Stepwise changes to a nanobody designed against a ribonuclease P protein

The target was the ribonuclease P protein component of a Poribacteria bacterium, possibly a single domain of it: MKYEKIRRGWQFEKVYKEGSKYSDDLFVLYALPNNTKEVRIGLTVTKKIGKSVQRNRIKRLIREAIRLTDGILPGNDIVVVARKSSAKLKCYQVKNSLNQLLRRAKLIET

The starting binder was a nanobody, numbered sequentially along its chain rather than by an antibody scheme: QVQLVESGGGLVQVGGSLRLSCVVSGSISNIYAIGWYRQAPGKRREMVADIRKSGRKYYAGSVKGRFTISRDNAKKTSYLQMNNVKPEDTGVYYCRLVSSDVYWGQGTQVTVSS

Computed backbone of the complex, before any changes:
């Protein structure tokens, strides 16, 4: 699906402070209603997770999983935080985890 | 100009019932969702109930089985039926419409007293 990126630090901070939180062993997902018609998505993979190559791979896996997800409810800001390295995981494992968190957040129907 | 007006708030006894209404005025196309959110004193605004374009209904765990969301498309109105209310249901209730843009109402106060 198509979405906008969360780019600025204050946008991340607002979602962390005000958003609803859902987690599993791989990710924390924060969700906050916004005042636009857009779905905006931010990714947080800190240096504690791994080296630059590993962090970039994790980000790519998360983006790919989100791209393969249909029907995310518009008008929401979503931040995905990696809790541990998922660089060794296959795409379907990342997608499965993220989709379960999105369903718990009531952001997808399937 | 799209506007949402909530009504039906007020004082209600613990265990009682109250029905909130949200009337949508103006030209609306492509409704994705209409929902109810609440904000208690000192807390963040939280989702209470939501009805999607498909007609599917979602509820916060704390209200499931007690609250029912519905809509009347002819009257452009959403309802929140609140049954068996508890003190923790106290707060300002806001209607939210997700369509070509996102709209909020001004809120209606619900106070649950013992």
């Amino acid at each position: 699906m198509k979405y906008e990126k969360i780019r600025r630090g204050w946008q991340f901070e607002k979602v962390y402070k005000e958003g609803s939180k859902y987690s599993d062993d791989l990710f924390v997902l924060y969700a906050l209603p916004n005042n636009t018609k857009e779905v905006r998505i931010g990714l947080t993979v800190t240096k504690k997770i791994g080296k630059s190559v590993q962090r970039n791979r994790i980000k790519r896996l998360i983006r790919e999983a989100i791209r393969l997800t249909d029907g995310i409810l518009p008008g929401n800001d979503i931040v995905v935080v990696a809790r541990k390295s998922s660089a060794k995981l296959k795409c379907y494992q990342v997608k499965n985890s993220l989709n379960q968190l999105l369903r718990r957040a009531k952001l997808i129907e399937t | 100009q799209v506007q949402l007006v909530e009504s039906g708030g007020g004082l209600v006894q613990v265990g009682g019932s109250l029905r909130l209404s949200c009337v949508v005025s103006g030209s609306i196309s492509n409704i994705y969702a209409i929902g109810w959110y609440r904000q208690a004193p000192g807390k963040r605004r939280e989702m209470v109930a939501d009805i999607r374009k498909s007609g599917r209904k979602y509820y916060a765990g704390s209200v499931k089985g007690r609250f029912t969301i519905s809509r009347d498309n002819a009257k452009k109105t959403s309802y929140l039926q609140m049954n068996n209310v508890k003190p923790e249901d106290t707060g300002v209730y806001y209607c939210r419409l997700v369509s070509s843009d996102v709209y909020w109402g001004q809120g209606t106060q619900v106070t649950v007293s013992s």

All structures and binding effects described here came from computation, not measurement.

The first step set A33T, in the binder's CDR1, against the starting design, and the predicted advantage in binding went to the variant. Alanine had only grazed L73 of the target, whereas threonine packed against it. The larger, branched side chain probably filled space beside the leucine that a methyl group left empty. The binder's R56 lost its hydrogen bond to the backbone of target E109, but the balance was still favorable, and the variant became the current lead.

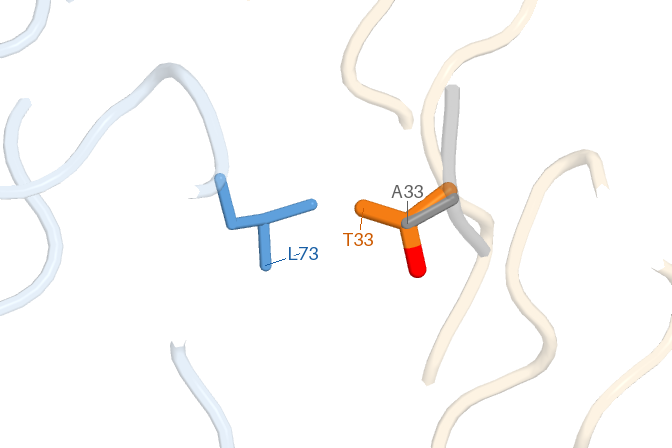
A33T beside target L73, with the old side chain in gray, the new one in orange and target residues in blue. Each close-up shows one of several predicted models, with close polar atoms joined by dashes; the description keeps to bonds found in a majority of the models.

For the binder carrying V102Y, in CDR3, association with the target was predicted to be strongly disfavored relative to the current lead. Valine had rested against N35 and T36 in a target loop. With tyrosine, no reliable binding arrangement emerged, so its contacts could not be read. A plausible inference was that the ring needed more room than this loop allowed. Valine stayed.

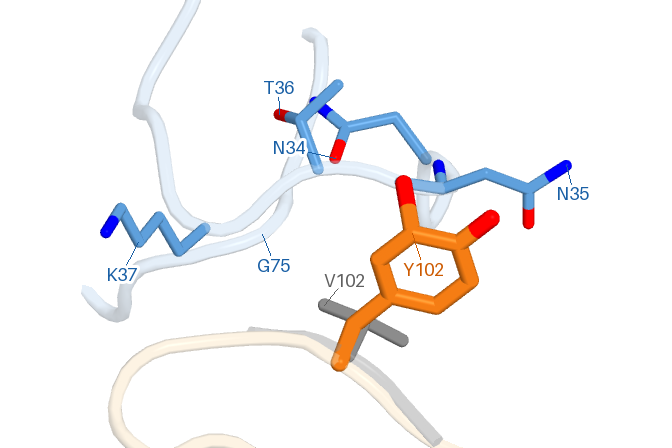
V102Y with target residues N34, N35, T36, K37 and G75.

Predicted affinity rose with R56N, in CDR2. Arginine had been making only marginal contact with target E109, while asparagine formed a hydrogen bond to it, and the binder's Y58 gained a hydrogen bond to the same glutamate. Arginine might seem the natural partner for an acidic residue, but a shorter, neutral donor appeared to suit the local geometry better. The replacement was carried forward alongside T33.

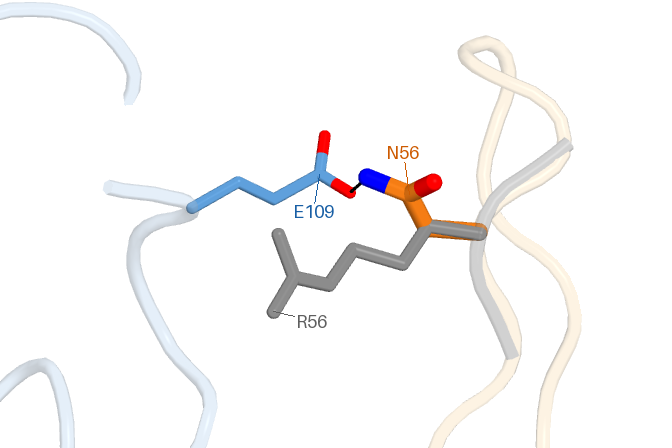
R56N beside target E109.

The T33R variant showed greatly reduced binding to the target in the prediction. Threonine had packed against target L73, and with arginine the complex could not be modelled with confidence. A long, charged side chain was probably a poor fit for a small space next to a leucine, especially with the positive charge of target K106 nearby. The current lead kept threonine.

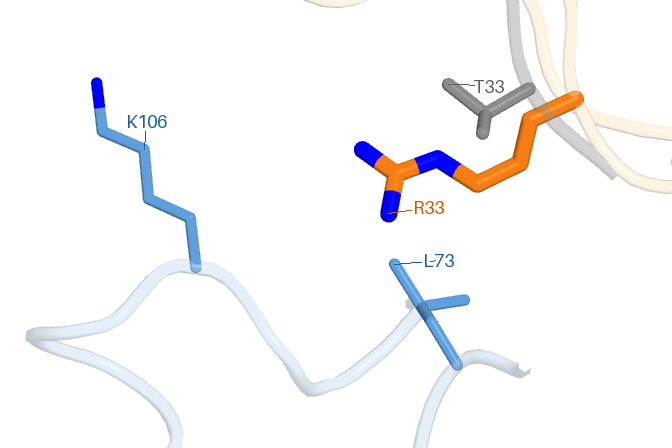
T33R with target residues L73 and K106.

When Y32H, in CDR1, was compared with the current lead, the lead held a large advantage in predicted binding. Tyrosine had lain against target P74, a contact that histidine almost entirely gave up. Aromatic faces stack well on proline rings, and the smaller, more polar imidazole seemed unable to supply an equivalent surface. The replacement was dropped.

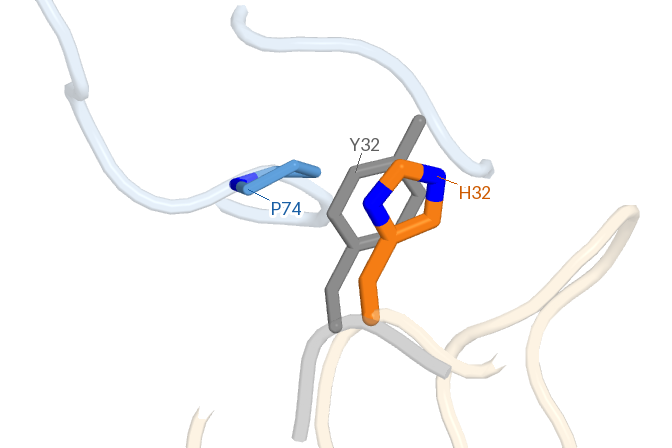
Y32H beside target P74.

With S54R, in CDR2, the modelled association was far less favorable than that of the current lead. Serine had donated a hydrogen bond to target E109, and the arginine variant had no dependable placement on the target. Although arginine could in principle pair with the glutamate, the result suggested that this position lay too close to accommodate so long a side chain. Serine was retained.

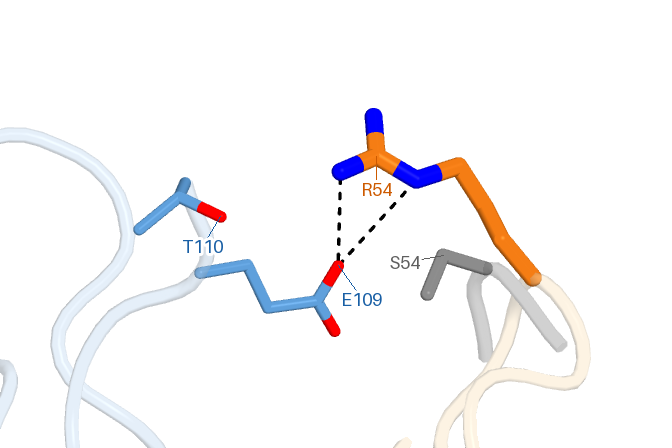
S54R with target residues E109 and T110.

The computed affinity went up with T33V. Both threonine and valine packed against target L73, so the contacts alone did not explain the gain, and the binder's framework residue M47 even lost its contact with target K106. Valine has nearly the shape of threonine, with a methyl in place of the hydroxyl, and a wholly nonpolar surface probably suited the leucine better. Together with the alanine and arginine results, this pointed to a compact hydrophobic residue at binder position 33. The variant became the current lead.

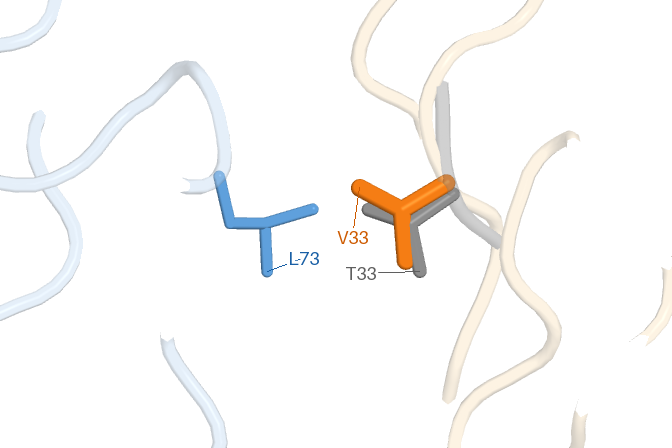
T33V beside target L73.

The R96L variant, altered in CDR3, was predicted to bind the target much more weakly. Arginine had packed against P33 on a target strand and formed hydrogen bonds to the backbone of target N34 and G75, linking separate loops. The leucine variant yielded no trustworthy model of the complex. Leucine keeps some of arginine's hydrocarbon character but has neither its reach nor its side-chain donors, which likely accounted for the loss. Arginine remained.

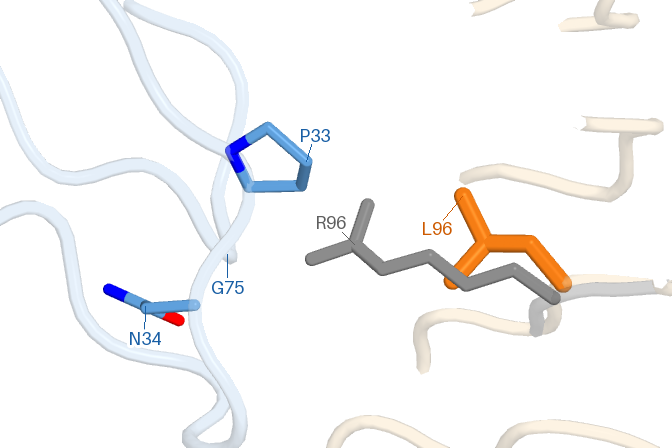
R96L, with the variant laid onto the earlier design's pose, and target residues P33, N34 and G75.

The next step combined D101S and V102T in CDR3, and in predicted binding the variant had the advantage over the current lead. Aspartate had scarcely reached target N35, whereas serine formed a hydrogen bond to its backbone. Threonine preserved valine's packing against target N35 and T36 and added hydrogen bonds to the backbone of target N34 and T36. Small hydroxyl-bearing side chains thus seemed well matched to a loop with exposed peptide groups. Since the replacements were made together, neither could be given the credit alone. Both were carried forward.

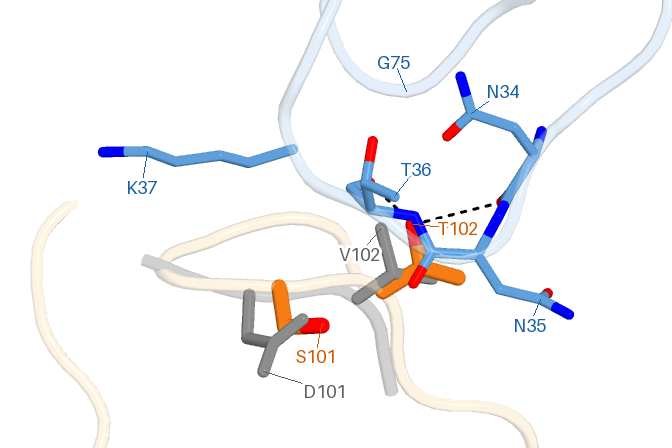
D101S and V102T with target residues N34, N35, T36, K37 and G75.

For the binder carrying Y58E, in CDR2, the predicted association was heavily disfavored relative to the current lead. Tyrosine had packed against target K106 and E109 and formed a hydrogen bond to the latter. Glutamate exchanged these contacts for a salt bridge with K106, and the binder's M47 regained its contact with that lysine. An exposed salt bridge was apparently poor compensation for the ring's packing, and the new negative charge may also have been repelled by target E109. Tyrosine was kept.

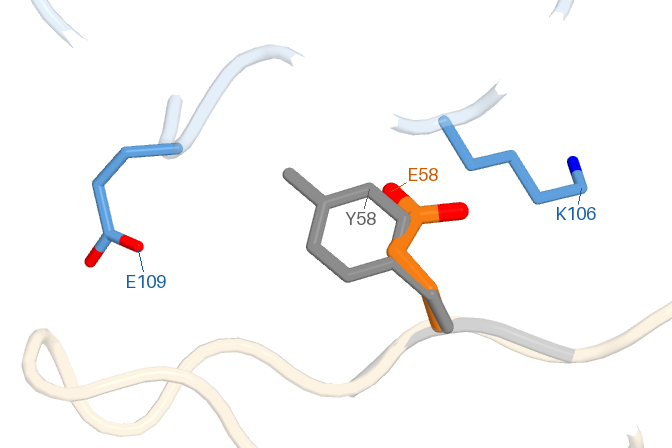
Y58E with target residues K106 and E109.

Predicted affinity fell with N56T. Threonine still formed a hydrogen bond to target E109, as asparagine had, but the bond from the binder's Y58 to that glutamate disappeared. The branched side chain may have fitted less comfortably among the groups gathered around E109, although the contacts did not establish a cause. The current lead was unchanged.

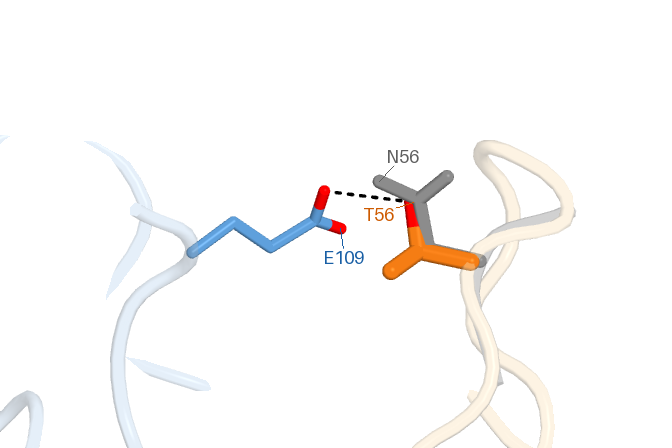
N56T beside target E109.

The S101P variant showed a steep drop in predicted binding. Serine had been hydrogen-bonded to the backbone of target N35, and with proline the binder found no convincing position on the target. Proline lacks both a hydroxyl and a backbone NH, and it restricts the conformation of the chain, so it may have removed the bond and distorted CDR3 at once. Serine stayed in place.

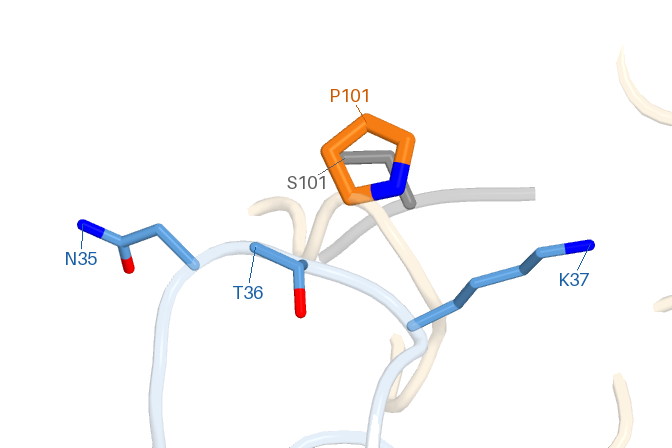
S101P, with the variant laid onto the earlier design's pose, and target residues N35, T36 and K37.

Between T102H and the current lead, predicted binding favored the lead by a wide margin. Threonine had combined packing on target N35 and T36 with hydrogen bonds to the backbone of target N34 and T36. The histidine variant could not be placed reliably. Like tyrosine before it, histidine offered hydrogen-bonding groups on a bulky ring, while the tolerated valine and threonine were both small and branched. Size and shape therefore seemed to limit this position, and threonine was retained.

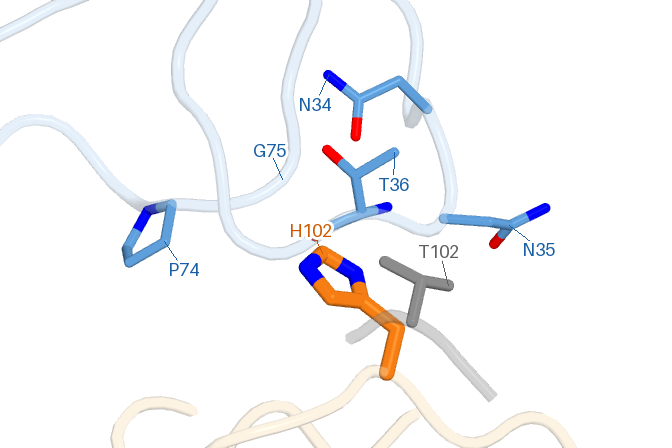
T102H with target residues N34, N35, T36, P74 and G75.

With N56S, the modelled association was on par with that of the current lead. Serine took over asparagine's hydrogen bond to target E109, while the binder's Y58 again lost its own. Because that loss occurred here without an evident penalty, it could hardly explain the threonine result by itself. A short, neutral donor without branching next to the backbone appeared to be what position 56 preferred. In the absence of a gain, asparagine was kept.

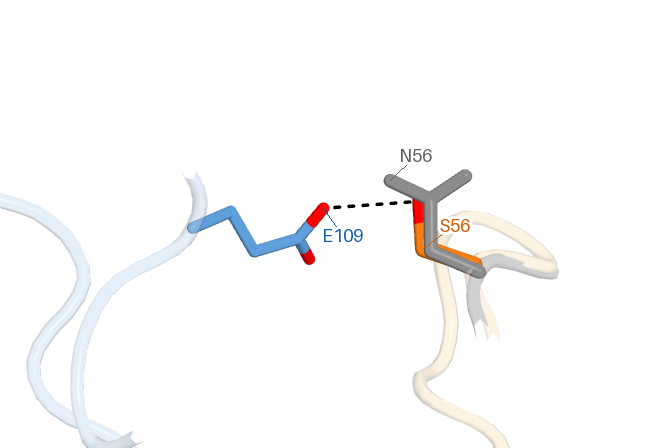
N56S beside target E109.

Computed affinity stayed essentially flat with Y32F. Phenylalanine packed against target P74 just as tyrosine had. Read alongside the histidine result, this suggested that the six-membered ring carried the contact and that the hydroxyl added little. The current lead kept tyrosine.

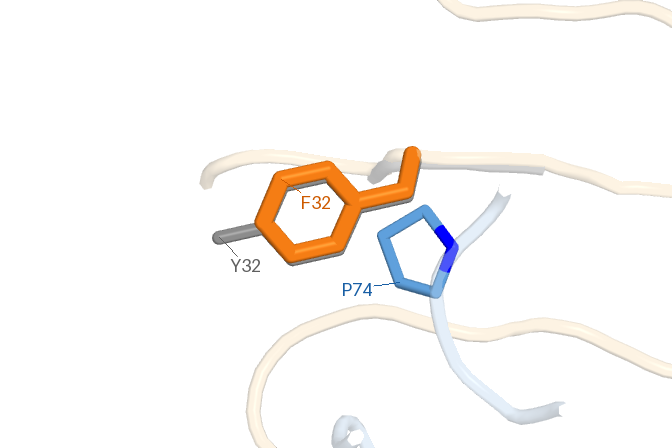
Y32F beside target P74.

The Y58F variant showed practically unchanged predicted binding. Phenylalanine maintained the packing against target K106 and E109 but could not form tyrosine's hydrogen bond to the glutamate. That bond therefore appeared dispensable, in agreement with N56S, and the penalty for Y58E was more plausibly due to the missing ring or the added charge. Tyrosine remained.

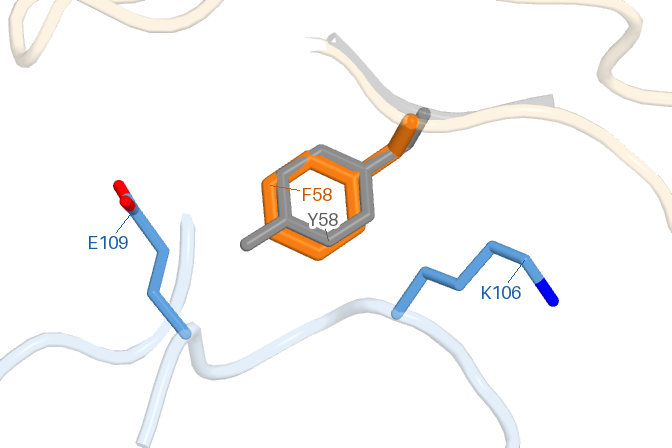
Y58F with target residues K106 and E109.

The best design overall carried A33V, R56N, D101S and V102T. It was predicted to bind far better than the starting nanobody, and its interface was modelled with confidence.

Its sequence was: QVQLVESGGGLVQVGGSLRLSCVVSGSISNIYVIGWYRQAPGKRREMVADIRKSGNKYYAGSVKGRFTISRDNAKKTSYLQMNNVKPEDTGVYYCRLVSSSTYWGQGTQVTVSS

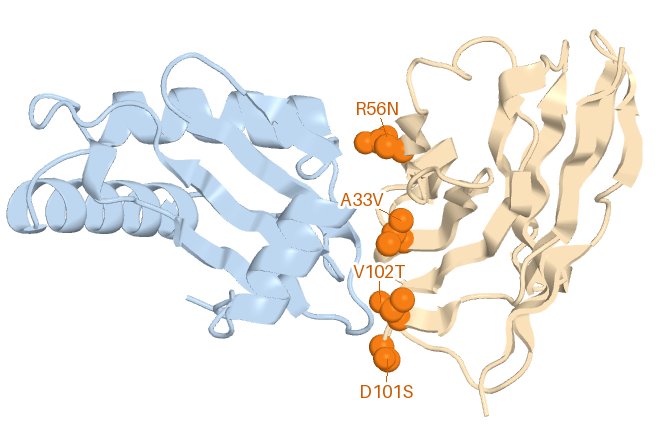
The whole final complex, with the target in pale blue, the binder in pale orange and the side chains that differ from the start as orange spheres.

Taken together, the predictions favored nonpolar packing against target L73 and P74, supplied by a compact hydrophobic residue at binder position 33, best of all valine, and by tyrosine or phenylalanine at 32. Around target E109 they favored short, neutral hydrogen-bond donors, serine at binder position 54 and asparagine or serine at 56, with tyrosine or phenylalanine at 58 lying against target K106 and E109. Along the target stretch from P33 to T36, they favored the binder's R96, which also reached the backbone of target G75, and the small hydroxyl-bearing pair S101 and T102. The binder's R52 (contacting target L73, K106 and E109), V98 (target K37 and P74), Y37 (target P33), W104 (target P33 and N35) and R44 (target E18) completed the interface, but were never varied.

The predictions argued against arginine at binder positions 33, 54 and 56, bulky rings at 102, proline at 101, histidine at 32, leucine at 96, glutamate at 58 and, less strongly, threonine at 56. At the positions tested, close fit and well-placed neutral hydrogen bonds were favored over simply setting an opposite charge beside a charged target residue.